The target was the sulfurtransferase complex subunit TusB from Gammaproteobacteria.

Target sequence: MLYTIASSPFNCDLAAIVSLLTPEDEVLLIQDGVLAATNAGYYLAMLQEKGVNIFALKDDVEARGLQTVLSTDVPQLTYQQFVLLTVKHSQHFAW

Starting minibinder sequence: SSERYRELVEEVAEEAREMGIEKLAKIFVKMLDKAETREDKEMIFRIYLEARQMVLEEEAEEAAQ

Here is the predicted structure of the unmutated complex.
């Protein structure tokens, strides 16, 4: 399943999302959710422990000026690559 | 603009029913290539997702019959 996370980890219960993840799932951080991909706090580590691929939407990283502080462990995707993820995953859950 | 937006989503969903979601996705990738602003990309992508979701829900309902 593809999970998109649009809320800042400071404003949502990320532990609830983490509890749902299985290794076949992928996570795309969008909007304020890209803050989870910075090296601040424990949020990225919580997601990484599930063994899932974690991505961030490049346009949203750039819109927030996070280019230099985003974790290098988190690939940045274009909107075109986001469309292709929705083809790869028949189910999409927007958190 | 919510009425105009809804009309666009319905038109795209009809195209998806005719050609399939995978072919629709390829068309939207090309539309995103031409988009100039983040706001345009976000709107184009949102239309795609909503239309895709409408078609997938219809297919799931039909399969359950």

None of these binders was made or assayed, and every structure and outcome is a computed prediction.

The first trial combined F45G and R52L in the binder's third helix. F45 had packed against target Y79, F82 and V83, while R52 had rested on target T86 and hydrogen-bonded to the backbone of T86 and H89. The variant ranked worse than the starting design. Glycine only grazed Y79 and F82, and leucine reached T86 without hydrogen bonding. The binder shifted, gaining contact with target I30 but losing its hydrogen bond to target Q80. Removing either the aromatic ring or the hydrogen-bond donor could have been responsible.

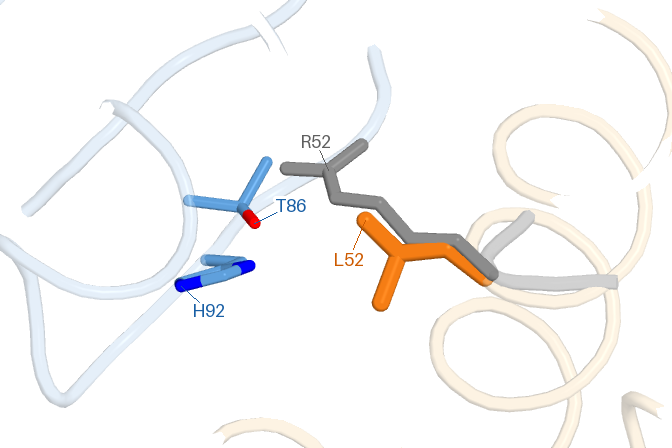
R52L near target T86 and H92, with the old binder laid onto the new pose (old side chain gray, new one orange, target residues blue). Here and below, any dashes link polar atoms that lie close in one sampled model; the discussion ignores those that don't recur across predictions.

The second trial paired R38K with R52P. Binder R38, early in the third helix, had lain against target D59 and A63, and R52 had bonded to the target backbone. The pair ranked far worse than the start. The binder could not be placed reliably, so its contacts were unknown. Proline tends to break helices, making it a plausible cause, although its effect was not isolated.

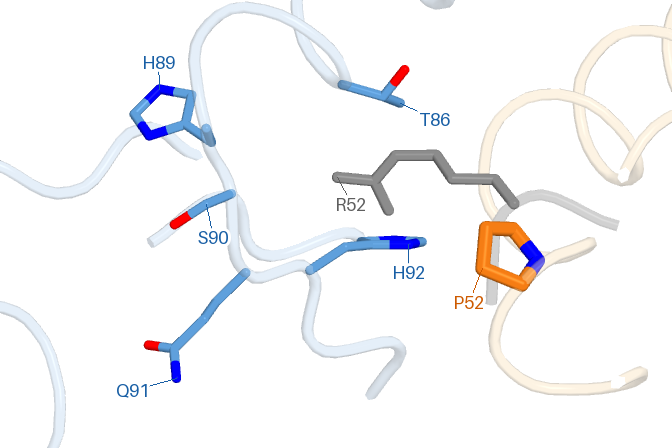
R52P near target T86, H89, S90, Q91 and H92, with the variant laid onto the earlier design's pose.

In the third trial, Y48H replaced a third-helix tyrosine that had packed against target V83 and T86 and hydrogen-bonded to T86. This mutation was predicted to impair binding severely. No dependable bound arrangement emerged. Histidine is shorter and more polar, and probably could not supply both the tyrosine's packing and the reach of its hydroxyl.

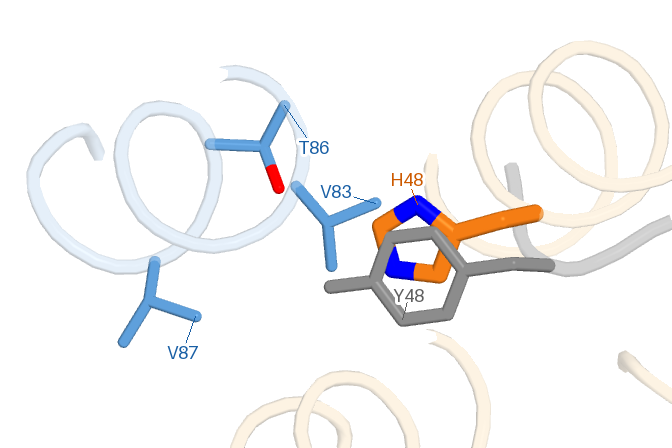
Y48H beside target V83, T86 and V87.

The fourth trial introduced E42M and R52T in the same helix, where E42 had only brushed target Q31 and Y79 and R52 had engaged target T86 and H89. The modelled interface deteriorated sharply. Methionine remained peripheral, and threonine merely skimmed target H92. Binder L56 gained contact with target S90 and H92, but binder K41 lost its salt bridge to target D59. Threonine was presumably too short to replace the arginine's hydrogen bonds.

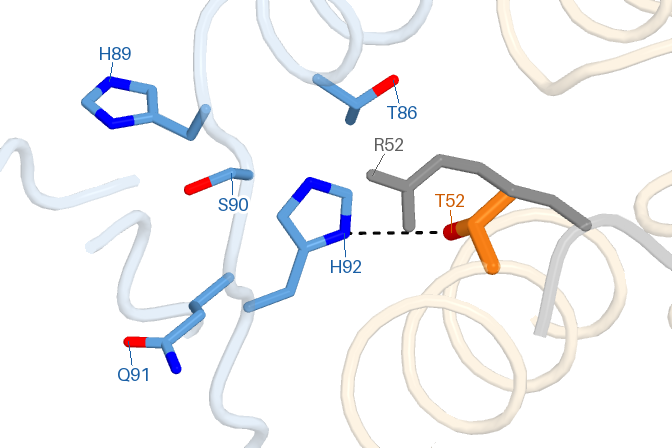
R52T with target T86, H89, S90, Q91 and H92.

The fifth trial made V29I in the second helix and L49M in the third. V29 had sat against target Q80, V83 and L84, and L49 against target H92. The modelled interface improved, and both mutations were carried into the running best. Isoleucine kept the valine's partners, methionine reached target T86 as well as H92, and binder R52 gained a hydrogen bond to the backbone of target S90. A slightly larger branched residue and a longer, flexible one may have fitted the surface more closely, but neither could be credited separately.

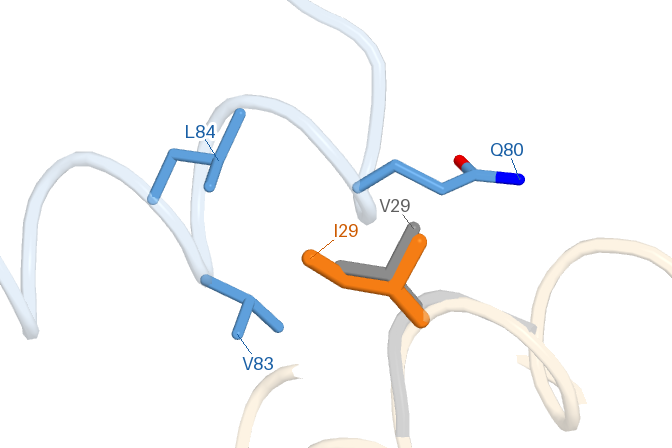
V29I beside target Q80, V83 and L84.

The sixth trial combined F45L with the reversion M49L. F45 had contacted target Y79, F82 and V83, and M49 had spanned target T86 and H92. Together the mutations were expected to hurt binding. L45 no longer reached V83, L49 lay against F82 instead of its former partners, and binder R52 lost its bond to target S90. Both replacements were hydrophobic, suggesting that size and shape also mattered here.

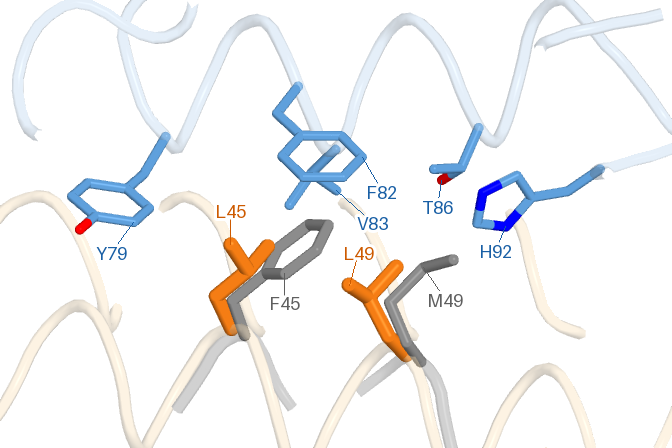
F45L and M49L among target Y79, F82, V83, T86 and H92.

In the seventh trial, R52K alone replaced the arginine that lay on target T86 and bonded to the backbone of T86, H89 and S90. It was predicted to diminish binding. Lysine retained only the hydrogen bond to T86. Since the charge was conserved, the likely deficit was arginine's broad guanidinium group, which can donate to several backbone carbonyls at once.

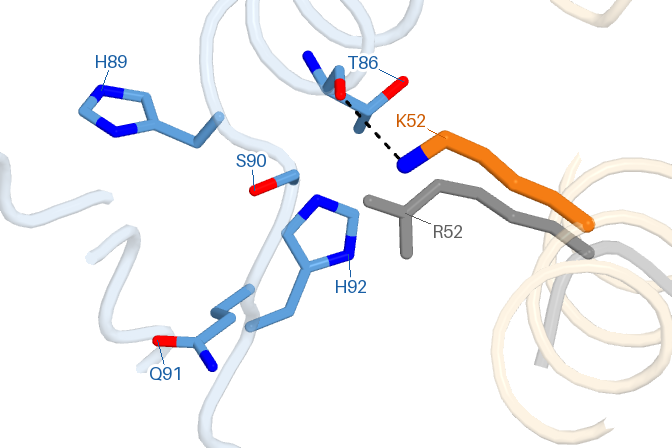
R52K with target T86, H89, S90, Q91 and H92.

The eighth trial, K30E, reversed the charge of a second-helix residue with no consistent target contact. The ranking was essentially unchanged, and the mutation was not kept. Glutamate also stayed clear of the target, which probably explained the tolerance.

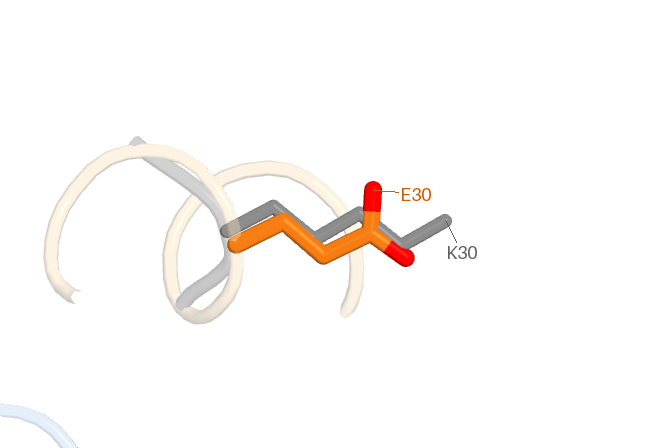
K30E, with no target residue close enough to be drawn.

The ninth trial brought together R38E and R52F. R38 had touched target D59 and A63, while R52 had held the target backbone at T86, H89 and S90. The design ranked far worse than the running best, and no trustworthy placement was found. Glutamate may have been repelled by D59, and a phenyl ring cannot replace arginine's hydrogen bonds, but no contacts were available to support either explanation.

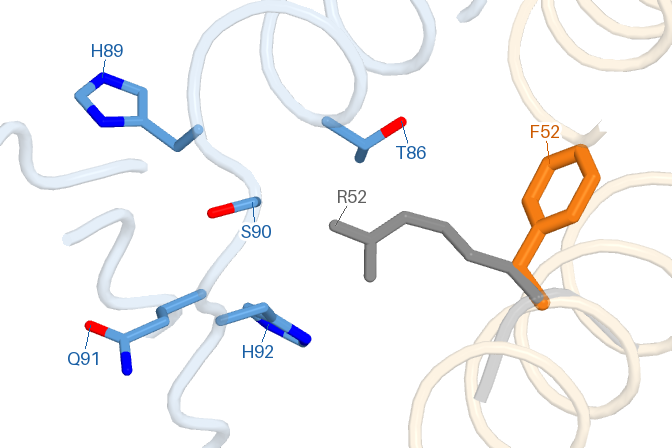
R52F near target T86, H89, S90, Q91 and H92, with the variant superimposed on the earlier design's pose.

The tenth trial altered the second helix with A25I and D33Q. A25 had lightly touched target V83 and V87, and D33 had hydrogen-bonded to target Q80. The pair was predicted to impair binding greatly. Isoleucine packed against V87, glutamine met Q80 without a hydrogen bond, and binder R52 lost its bond to target S90. A new salt bridge from binder R38 to target D60 and a hydrogen bond from binder E42 to target Q31 evidently did not compensate. Crowding by isoleucine or loss of the Q80 bond could have caused the decline.

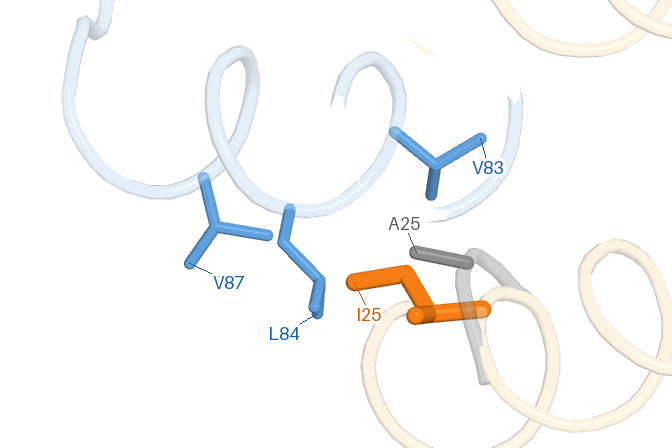
A25I beside target V83, L84 and V87.

In the eleventh trial, E42R changed the glutamate that lay at the fringe of target Q31 and Y79. The variant ranked about level with the running best and was not adopted. Arginine made only glancing contact with Y79, so neither charge appeared to contribute much at this position.

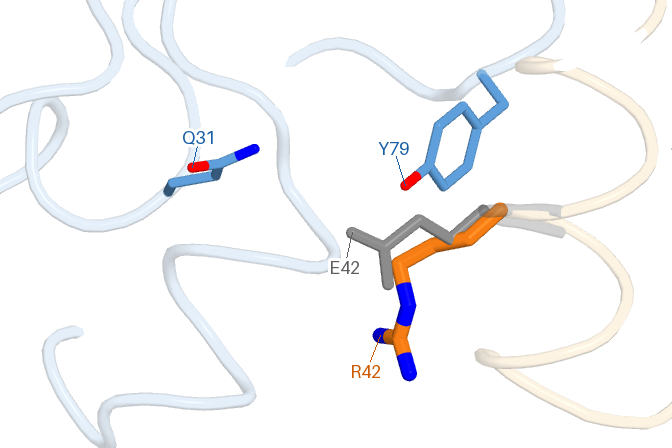
E42R near target Q31 and Y79.

The twelfth trial combined I27V in the second helix with E61A in the third, at positions lacking any stable target contact. Predicted binding stayed about the same, and neither mutation was retained. The smaller replacements also lay outside the interface, consistent with their lack of effect.

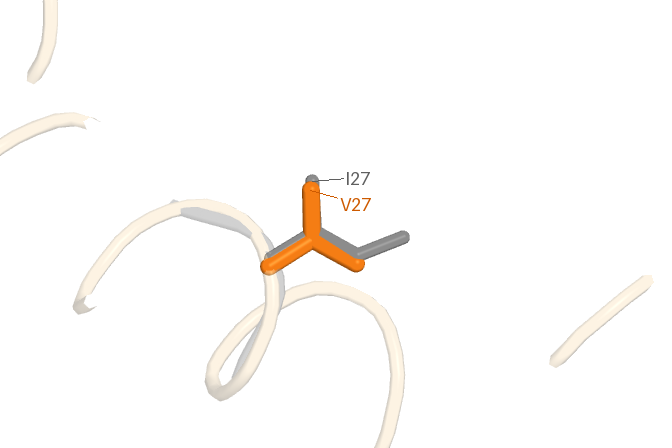
I27V, with no target residue near enough to show.

The thirteenth trial made K41R in the third helix, where lysine had formed a salt bridge with target D59 and leaned on target Y79. The mutation was predicted to boost binding and joined V29I and L49M in the running best. Arginine made the same contacts, so these alone did not explain the gain. Its flat guanidinium group may have met the carboxylate or the aromatic ring with better geometry.

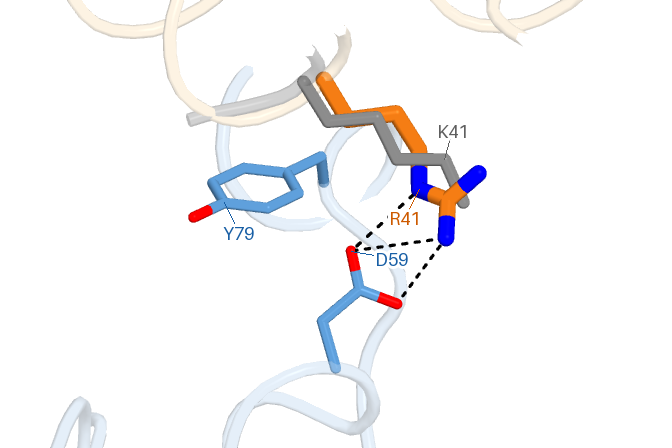
K41R beside target D59 and Y79.

The fourteenth trial paired R38A with Y48H. In the running best, R38 packed against target D59 and A63 and hydrogen-bonded to the D59 backbone, while Y48 rested on target V83 and bonded to target T86. The modelled interface deteriorated markedly. Alanine kept only the packing on D59 and histidine only that on V83, and binder R52 lost its bonds to target H89 and S90. Given its earlier effect alone, Y48H could have accounted for much of the loss.

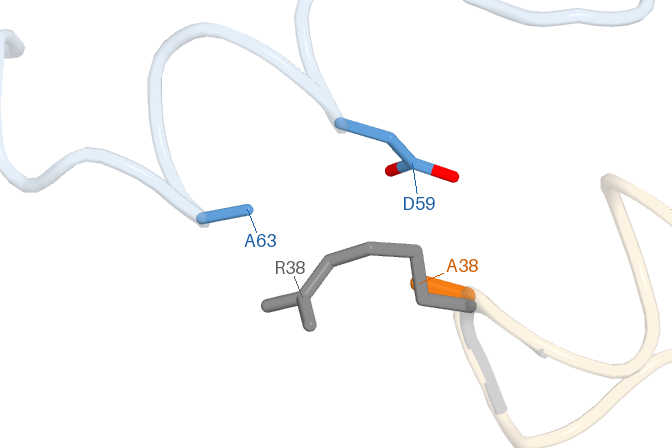
R38A beside target D59 and A63.

In the fifteenth trial, R52Y replaced the arginine bonded to the backbone of target T86, H89 and S90. It was expected to hurt binding substantially. Tyrosine preserved the packing and hydrogen bond at T86 and lay against target H92, to which binder Q53 also formed a hydrogen bond. The bonds to H89 and S90 were absent, as with lysine, suggesting that contact with H92 was a poor substitute for holding the loop backbone.

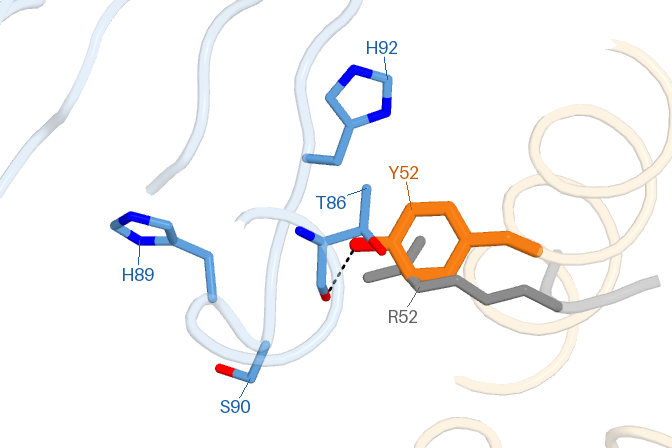
R52Y with target T86, H89, S90 and H92.

The sixteenth trial applied Y48H alone to the running best, in which the tyrosine touched target V83 and hydrogen-bonded to target T86. The variant ranked far worse. Histidine scarcely reached either residue, and binder R52 stopped packing against T86. The tyrosine may therefore have both gripped the target and helped position the arginine one helical turn away.

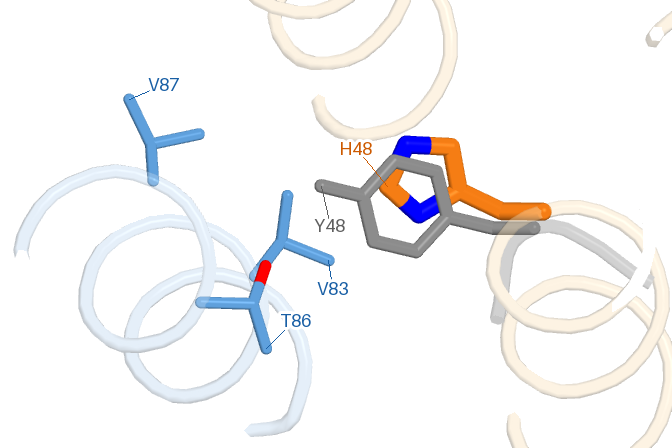
Y48H near target V83, T86 and V87.

The seventeenth trial, R38N, changed the arginine that lay across target D59 and A63 and bonded to the D59 backbone. The substitution was predicted to diminish binding. Asparagine still touched D59 but lost both the hydrogen bond and the A63 contact. It was probably too short, and losing a positive charge beside an acidic residue may have added to the cost.

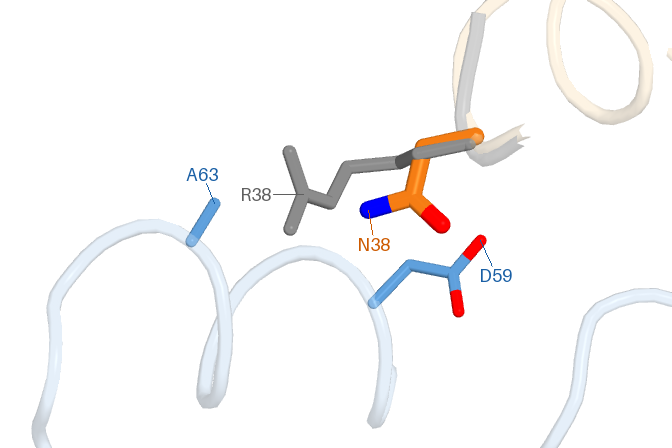
R38N beside target D59 and A63.

The eighteenth trial combined E18K with Y48H. E18, in the first helix, had made no lasting target contact, whereas Y48 had engaged target V83 and T86. The modelled interface deteriorated severely. Lysine remained away from the target, and histidine touched V83 without bonding to T86. Binder R52 lost its packing on T86 and its bonds to target H89 and S90. The resemblance to the other Y48H variants pointed to histidine as the likely cause.

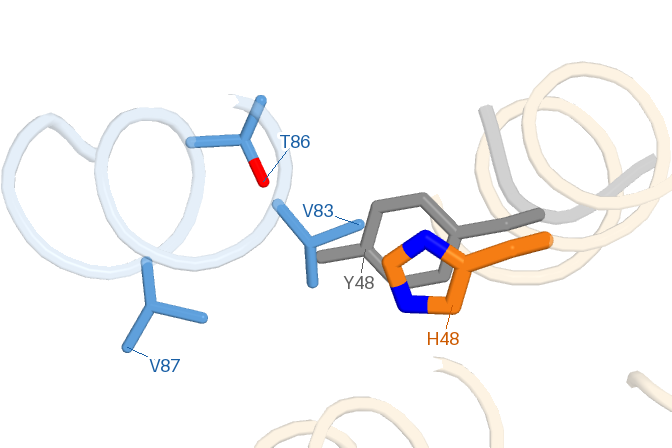
Y48H with target V83, T86 and V87.

The best design overall came from the thirteenth trial and carried V29I, K41R and L49M. It ranked far better than the start, and its interface was predicted with confidence.

Final sequence: SSERYRELVEEVAEEAREMGIEKLAKIFIKMLDKAETREDREMIFRIYMEARQMVLEEEAEEAAQ

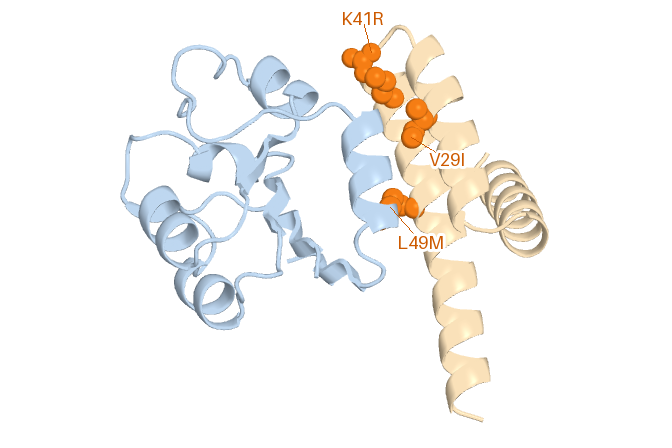
The whole final complex, with the target pale blue, the binder pale orange and the side chains that differ from the start as orange spheres.

Taken together, the predictions favored a binder that covered the target helix from Y79 to V87 with hydrophobic side chains and flanked them with arginines. On the binder's third helix, this meant phenylalanine at position 45 against target Y79, F82 and V83, tyrosine at 48 reaching target V83 and T86, and flexible methionine at 49 spanning target T86 and H92. Arginine was preferred at 38 and 41, around target D59, and at 52, along the target backbone at T86, H89 and S90. The second helix placed I29 and L32 around target Q80, with D33 hydrogen-bonding to it and E22 lying on target V87. The evidence for binder positions 29, 33, 45 and 49 came only from paired mutations, and positions 22 and 32 were never varied.

The predictions disfavored histidine at binder position 48, asparagine at 38 and every design that replaced R52, even with lysine. Less certainly, they argued against shrinking F45, or enlarging A25 while giving up D33. Charge reversals at binder positions 30 and 42 made little difference, and the predicted gains came from conservative substitutions at residues already touching the target.